A helical minibinder against LptA

The starting design is a 78-residue minibinder that lays two helices against the lipopolysaccharide transport periplasmic protein LptA, from unclassified Xanthomonadales. All structures here are modeled, and every effect on binding is a prediction drawn from them rather than a measurement.

Target sequence: MKALMIKRSVFTLGLLLVATGALALKSDRDQEILVAADRSSGTLDSTELFGNVQIDQGTLKIRAEHAKVDQADGETERVVFNGSPATLQQAMDEDKGLLSGEAKKIDYLVKDKKVILTGGVVINRPRGTIKGERIVYFLDTGFVDAGVPGGRVHMTIKPKPKTATAAPTTPPTPDPH

Starting binder sequence: SSEEAKELLEQFLFMMDIFNENYEDQSKKLVKEVKELLKSNPNAKEEIREKTEEFFSKMSEHYKILQERFEEVLEALQ

Backbone model:
């Protein structure tokens, strides 16, 4: 019996940037990347994760069946998630609630601070829902580019709330605003 | 086509609404960060320049995307 131990692995990918000052403000992008999966394989530069993949970075949470993590010089460059669907969520700034999304593929371009969602894409925001085949989400600003090639896009827009409600979520990112 | 142009216009207007909301939030963040830097280091000129340039660079990128999507609307009206 080949006992390839399938175990959940939680390891920390440090996103310690070469920061020039102690005054750097924290955000999801500055937090450690926490990873869990049923199995992993590969090299230091390219790790594949299989089964119940969970990646957390601050309030950013991504869930998938499979992920491939590409690294260079100890820095994570790209994580490609696949699922049926793969999902993500992130707390929005200023207590504006939660952004959530699903797609067949989620391509996290870490240095570019953006996520490309492909295949049956649904993005839910408090102010509306976007559906399409390929949508780009900008993690650091919350901008969404829904007009990229890949099919029709359908949207629902809700009126903006007049009063901000305190969010029950406490993102680990300090409020630099 | 007229139907295609209508769909693209609705898409553009939704993206514009998101851009406006995000711009407001990001500009407030920049102002707060600059104020905090000035309090902790009155000689933080270069750090303030870097954060301000990063802000405008990001917003300019998003604005250019909006311009491209609006050009697609105009093309569809032909």
């Amino acid at each position: 019996m080949k006992a390839l131990m399938i175990k959940r692995s939680v390891f920390t990918l440090g996103l310690l940037l070469v920061a020039t000052g102690a005054l750097a403000l924290k955000s999801d992008r500055d937090q450690e990347i926490l990873v869990a999966a049923d199995r992993s394989s590969g090299t230091l530069d390219s790790t594949e994760l299989f089964g119940n993949v969970q990646i957390d970075q601050g309030t950013l949470k991504i869930r998938a069946e499979h992920a491939k993590v590409d690294q260079a010089d100890g820095e994570t460059e790209r994580v490609v998630f696949n699922g049926s669907p793969a999902t993500l969520q992130q707390a929005m700034d200023e207590d504006k609630g939660l952004l959530s999304g699903e797609a067949k593929k989620i391509d996290y371009l870490v240095k570019d601070k953006k996520v490309i969602l492909t295949g049956g894409v649904v993005i839910n925001r408090p102010r509306g829902t976007i559906k399409g085949e390929r949508i780009v989400y900008f993690l650091d600003t919350g901008f969404v580019d829904a007009g990229v090639p890949g099919g029709r896009v359908h949207m629902t827009i809700k009126p903006k709330p007049k009063t901000a409600t305190a969010a029950p979520t406490t993102p680990p990112t300090p409020d630099p605003h | 086509s007229s139907e295609e142009a209508k769909e693209l216009l609705e898409q553009f207007l939704f993206m514009m609404d998101i851009f406006n909301e995000n711009y407001e939030d990001q500009s407030k963040k920049l102002v707060k960060e600059v104020k905090e830097l000035l309090k902790s280091n009155p000689n933080a000129k270069e750090e303030i320049r870097e954060k301000t340039e990063e802000f405008f660079s990001k917003m300019s990128e998003h604005y250019k995307i909006l311009q491209e999507r609006f050009e697609e609307v105009l093309e569809a009206l032909q």

On binder helix 1, Q11 touches target V153, and F14 rests against target I130, M155 and I157. Binder I18 and F19 meet target F143, while N22 hydrogen-bonds to the backbone of target T141 and G142. The acidic binder residues D17, E21, E24 and D25 pair with target arginines and lysines. From helix 2, binder H62, I65 and L66 also gather around F143, and K58 and R69 form salt bridges with target D140 and D145, respectively. This design is the first running best.

(1) D17G+L37K+R69H makes predicted binding weaker, and the starting design stays. In the running best, binder D17 pairs with target R127, and binder R69 engages target D145 and the backbone of G147. Binder L37 has no stable contact. The model cannot place the variant reliably, so its new contacts are unknown. Glycine cannot form a salt bridge, and histidine is shorter than arginine and mostly neutral, so lost charge pairing is a plausible cause, though no single mutation can be blamed.

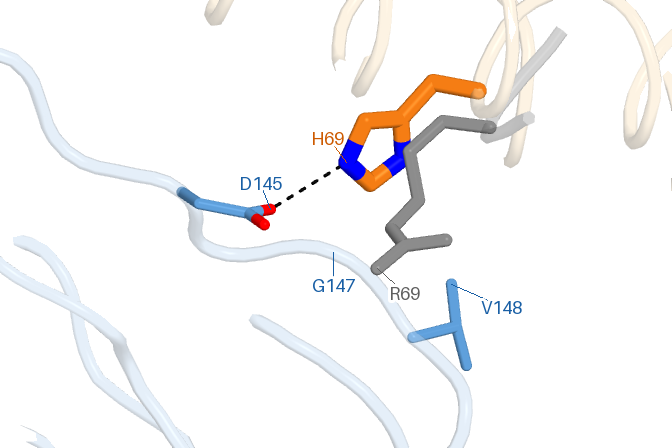
Binder R69H beside target D145, G147 and V148, with the old side chain gray, the new one orange and target residues blue. These views use one predicted model apiece and draw its polar contacts as dashes; a bond that most other predictions lack is treated as absent in the text.

(2) With F19W+E21G+E24R, the binder is less likely to bind, by the model, and the mutations are dropped. Beforehand, binder F19 lies against target F143, E21 pairs with target R125 and R127, and E24 pairs with target K160. No dependable pose emerges afterward. Removing acids that face basic residues, enlarging a packed ring and putting flexible glycine in a helix could each contribute.

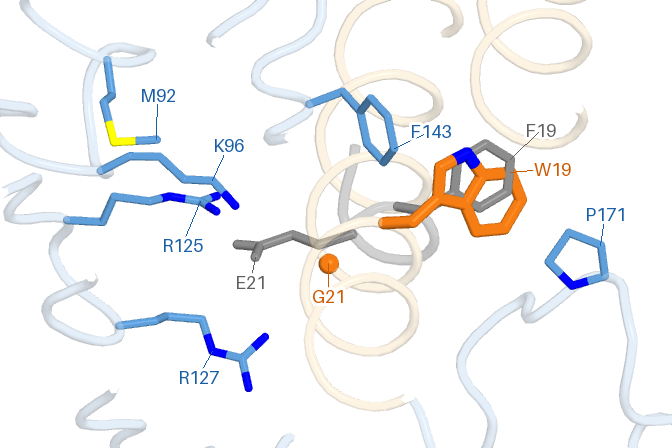
Binder E21G and F19W, with target residues including R125, R127 and F143.

(3) F14L leaves predicted binding about the same, so the running best stands. The smaller binder side chain keeps target I130 but trades M155 and I157 for G128 as the pose shifts. Binder Q11 gains a hydrogen bond to the backbone of target K131, while binder D17 loses target R127 and binder I18 loses target F143. These gains and losses may roughly cancel.

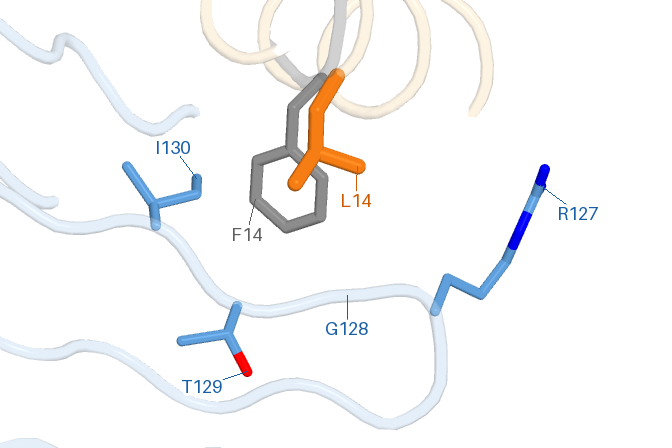
Binder F14L near target R127, G128, T129 and I130, with the old binder laid onto the new pose.

(4) K32N+E33S is about as likely to bind as the running best, by the model, and is not kept. Neither helix 1 residue holds a lasting target contact beforehand, and afterward S33 only grazes target L25. There appears to be little here to gain or lose.

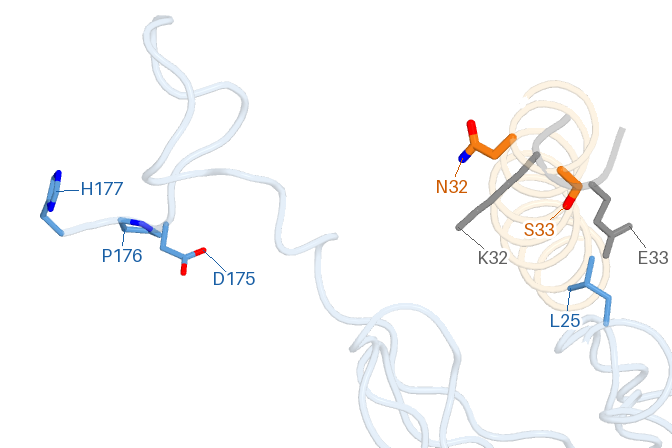
Binder K32N and E33S, with target L25, D175, P176 and H177.

(5) After D25N, predicted binding is essentially unchanged, and the starting design remains. Binder D25 lies against target K96 and forms a salt bridge with it, whereas neutral N25 has no persistent partner. That charge pair seems dispensable in this pose, perhaps because water competes well for it.

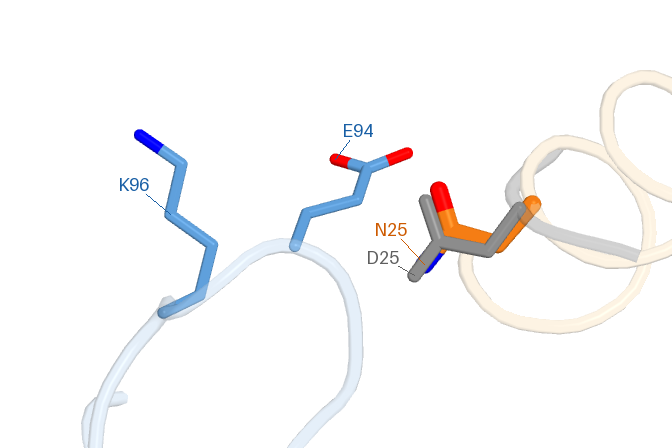
Binder D25N near target E94 and K96.

(6) K32M+E36A has no appreciable effect on predicted binding and is set aside. These helix 1 positions make no stable contact with LptA before or after the change, which probably explains why replacing their charges with nonpolar groups matters so little.

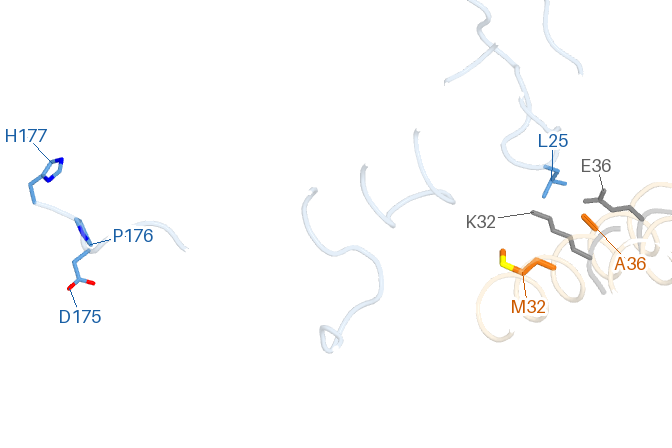
Binder K32M and E36A, with target L25, D175, P176 and H177.

(7) E33D is neither more nor less likely to bind, by the model, and the running best holds. The mutation shortens a binder side chain while keeping its negative charge. Neither acid engages the target consistently, in line with the tolerance of this position in variant 4.

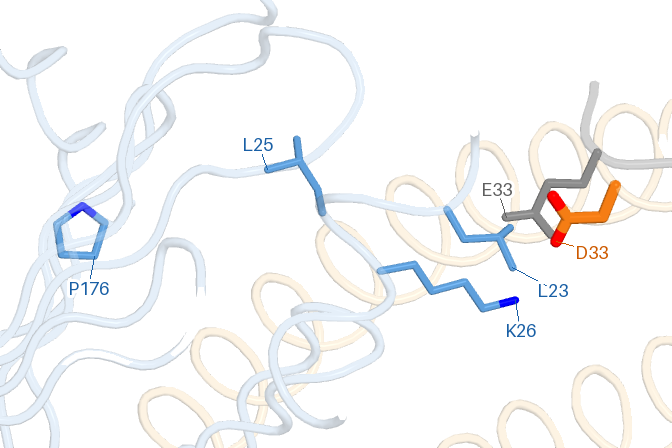
Binder E33D, with target L23, L25, K26 and P176.

(8) For F14Y+D17E+R69Y, predicted binding is much weaker, and the variant is discarded. Binder F14 had occupied the nonpolar patch of target I130, M155 and I157, while binder D17 and R69 had paired with target R127 and D145. The mutations add a hydroxyl at position 14, lengthen the acid at 17 and remove the positive charge at 69. Any of these could hurt, and the variant's placement is too uncertain to show which does.

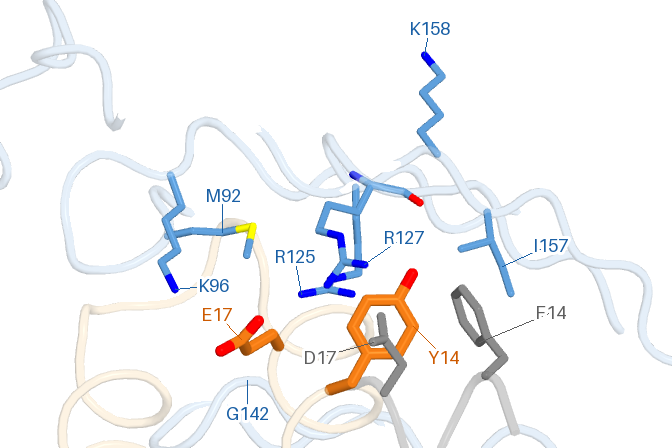
Binder F14Y and D17E, with the variant laid onto the earlier design's pose near target residues including R125, R127 and I157.

(9) R69G makes the binder far less likely to bind, by the model, so arginine is retained. From helix 2, R69 forms a salt bridge with target D145, lies against target G147 and hydrogen-bonds to its backbone. The glycine variant has no reliable pose. This single mutation shows that the position matters, probably through those contacts, although glycine may also loosen the helix. It makes the loss of R69 a reasonable suspect in variants 1 and 8.

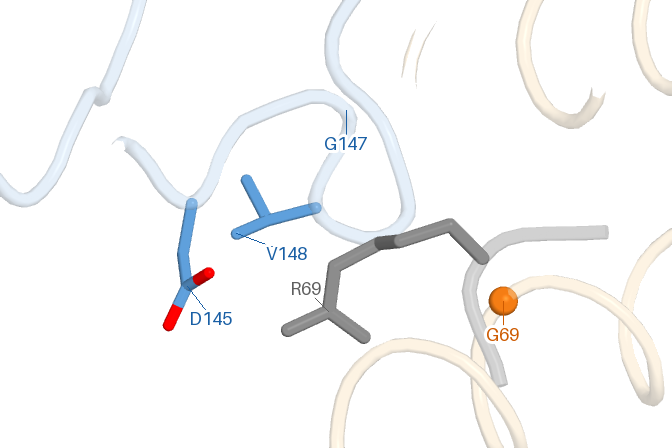
Binder R69G beside target D145, G147 and V148.

(10) Q11T+F14L gives stronger predicted binding and becomes the running best. The pose shifts, and binder T11 rests on target A146 and M155, where Q11 had touched V153. Binder L14 keeps the contacts that phenylalanine made with target I130, M155 and I157. Since F14L alone changes little in variant 3, the gain appears to depend on Q11T, possibly in cooperation with leucine. Threonine's short, methyl-bearing side chain may fit this nonpolar surface better than the long, polar glutamine.

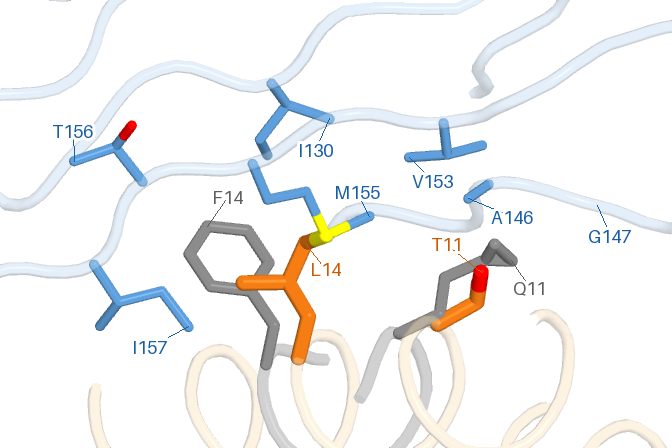
Binder Q11T and F14L, with target residues including I130, A146, V153, M155 and I157.

(11) Adding K29E+E72Q leaves predicted binding level with the running best, and neither mutation is carried forward. Binder K29 only brushes target D93, and E29 has no stable contact. On helix 2, binder Q72 gains a hydrogen bond to the backbone of target G147, and binder R69 regains its own. The added bonds bring no evident benefit, which the contacts alone do not explain.

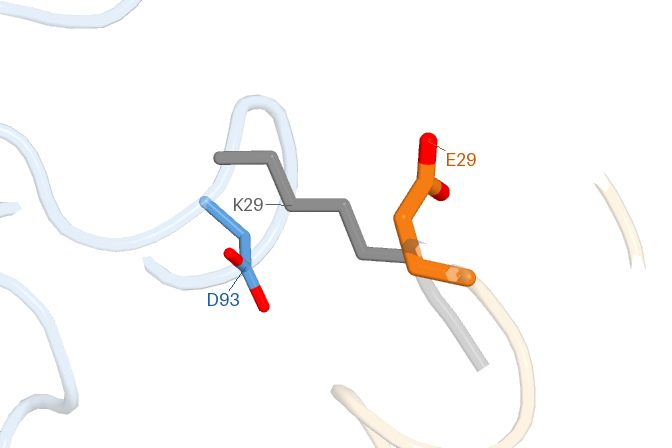
Binder K29E near target D93.

(12) With N22V, predicted binding is much stronger, and this variant takes over as the running best. Binder N22 had touched target T141 and G142 and hydrogen-bonded to their backbone. V22 gives up those bonds, stays against both residues and also reaches target F143. A likely reason for the gain is that valine extends the nonpolar cluster around F143, whereas asparagine's hydrogen bonds may barely repay the cost of taking its amide out of water.

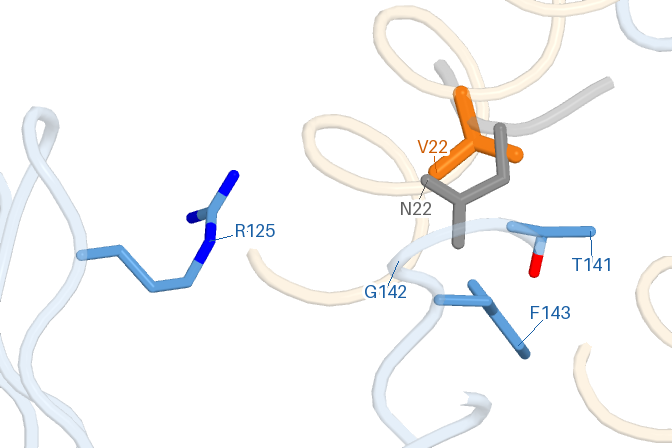
Binder N22V, with target R125, T141, G142 and F143.

(13) L14F+K58N+Y63E produces no clear change in predicted binding and is not adopted. Binder F14 covers the same target residues as L14. Binder N58 still touches target T141 but lacks lysine's salt bridge to target D140, and position 63 stays out of contact. Elsewhere, binder E24 pairs with target K160, and binder E54 pairs with target R29 while approaching the like-charged D140. Binder D25 is no longer close to target D93. These mixed electrostatic changes may offset one another.

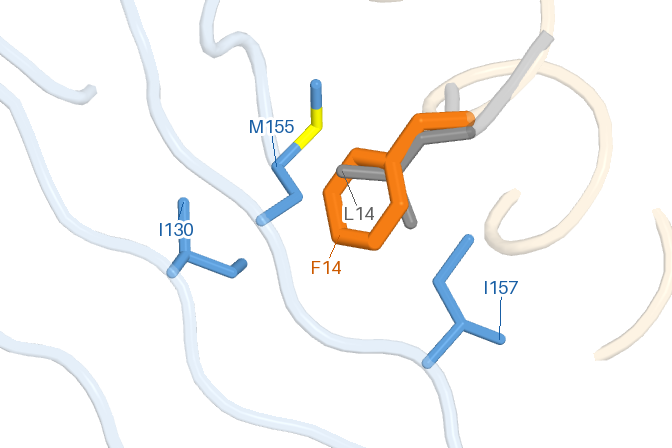
Binder L14F against target I130, M155 and I157.

(14) L8K+D25N+A44S is more likely to bind, by the model, and all three mutations enter the running best. Binder D25 had paired with target K96 but also sat near the negative target D93. N25 removes that like-charge approach and only skims K96. Relief of repulsion is a possible explanation, and D25N may be neutral in variant 5 because that earlier pose lacks the approach to D93. However, variant 13 also loses it without a net gain. Binder positions 8, in helix 1, and 44, in a loop, have no stable target contact but could act through the fold, so the credit remains unassigned.

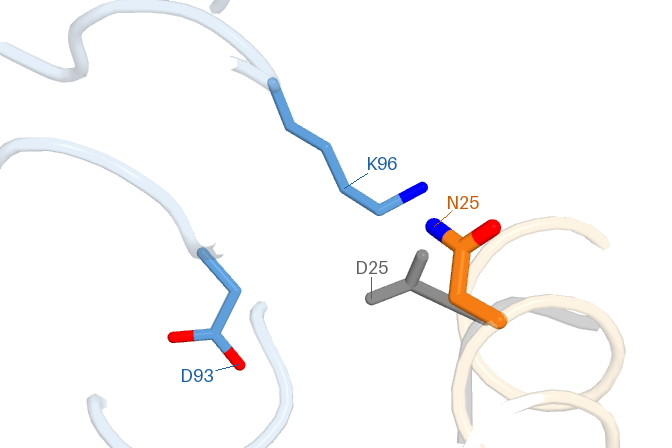
Binder D25N near target D93 and K96.

(15) V22P makes predicted binding far weaker, and valine stays. Binder P22 still touches target G142 and F143 but no longer T141. Along helix 1, binder L14 loses target I130, and binder I18 loses target F143 and V144. New contacts from binder Q26 to the backbone of target D140, and from binder M59 to target T141, do not compensate. Proline lacks the backbone hydrogen that a helix needs, so it probably distorts helix 1 and displaces its nonpolar face.

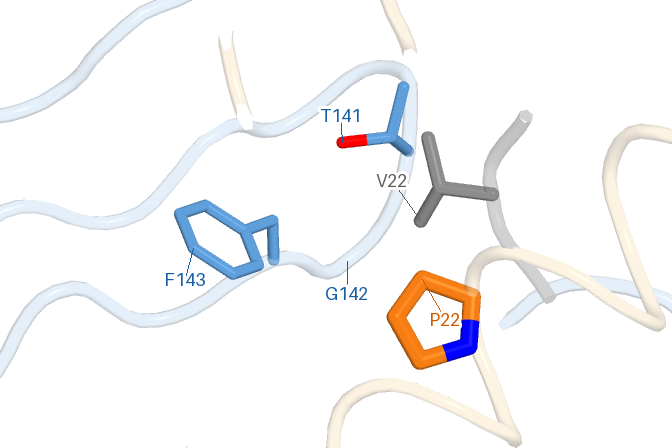
Binder V22P beside target T141, G142 and F143.

The best design overall is variant 14, which carries L8K+Q11T+F14L+N22V+D25N+A44S. Its predicted binding is much stronger than that of the starting design, and its interface is modeled with confidence.

Final binder sequence: SSEEAKEKLETFLLMMDIFNEVYENQSKKLVKEVKELLKSNPNSKEEIREKTEEFFSKMSEHYKILQERFEEVLEALQ

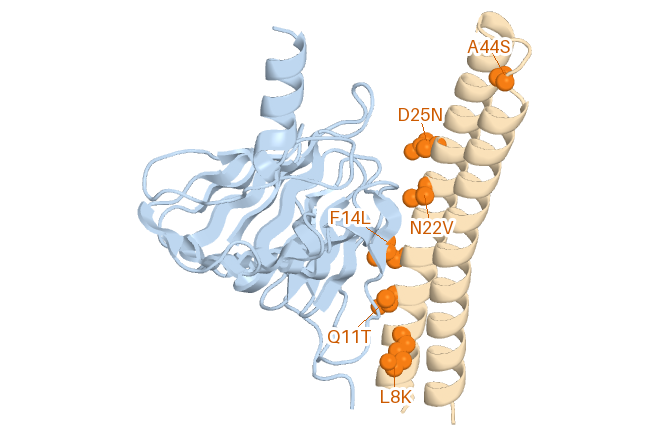
The whole final complex, with the target pale blue, the binder pale orange and the side chains that differ from the start as orange spheres.

Against LptA, the predictions favor a largely nonpolar face around target F143, supplied by binder I18, F19, V22, H62, I65 and L66, with H62 also hydrogen-bonding to target T141. The clearest gain comes from a compact hydrophobic side chain at position 22, while the roles of the others are mainly inferred from their contacts. Beside this cluster, the predictions favor binder T11 against target A146, together with a hydrophobic residue at 14 against target I130, M155 and I157. Leucine and phenylalanine both appear to serve there.

Around that face, the predictions favor complementary charges, above all binder R69 at target D145 and G147. Binder acids at 17 and 21 suit the basic patch of target R125 and R127, although they are only changed in combination with other mutations. The salt bridges from binder positions 25 and 58 look dispensable, and the mutations tried at 32, 33 and 36 make little difference. The changes to avoid, by the model, are replacing R69, putting proline at position 22 and, less certainly, stripping the acids from 17 and 21.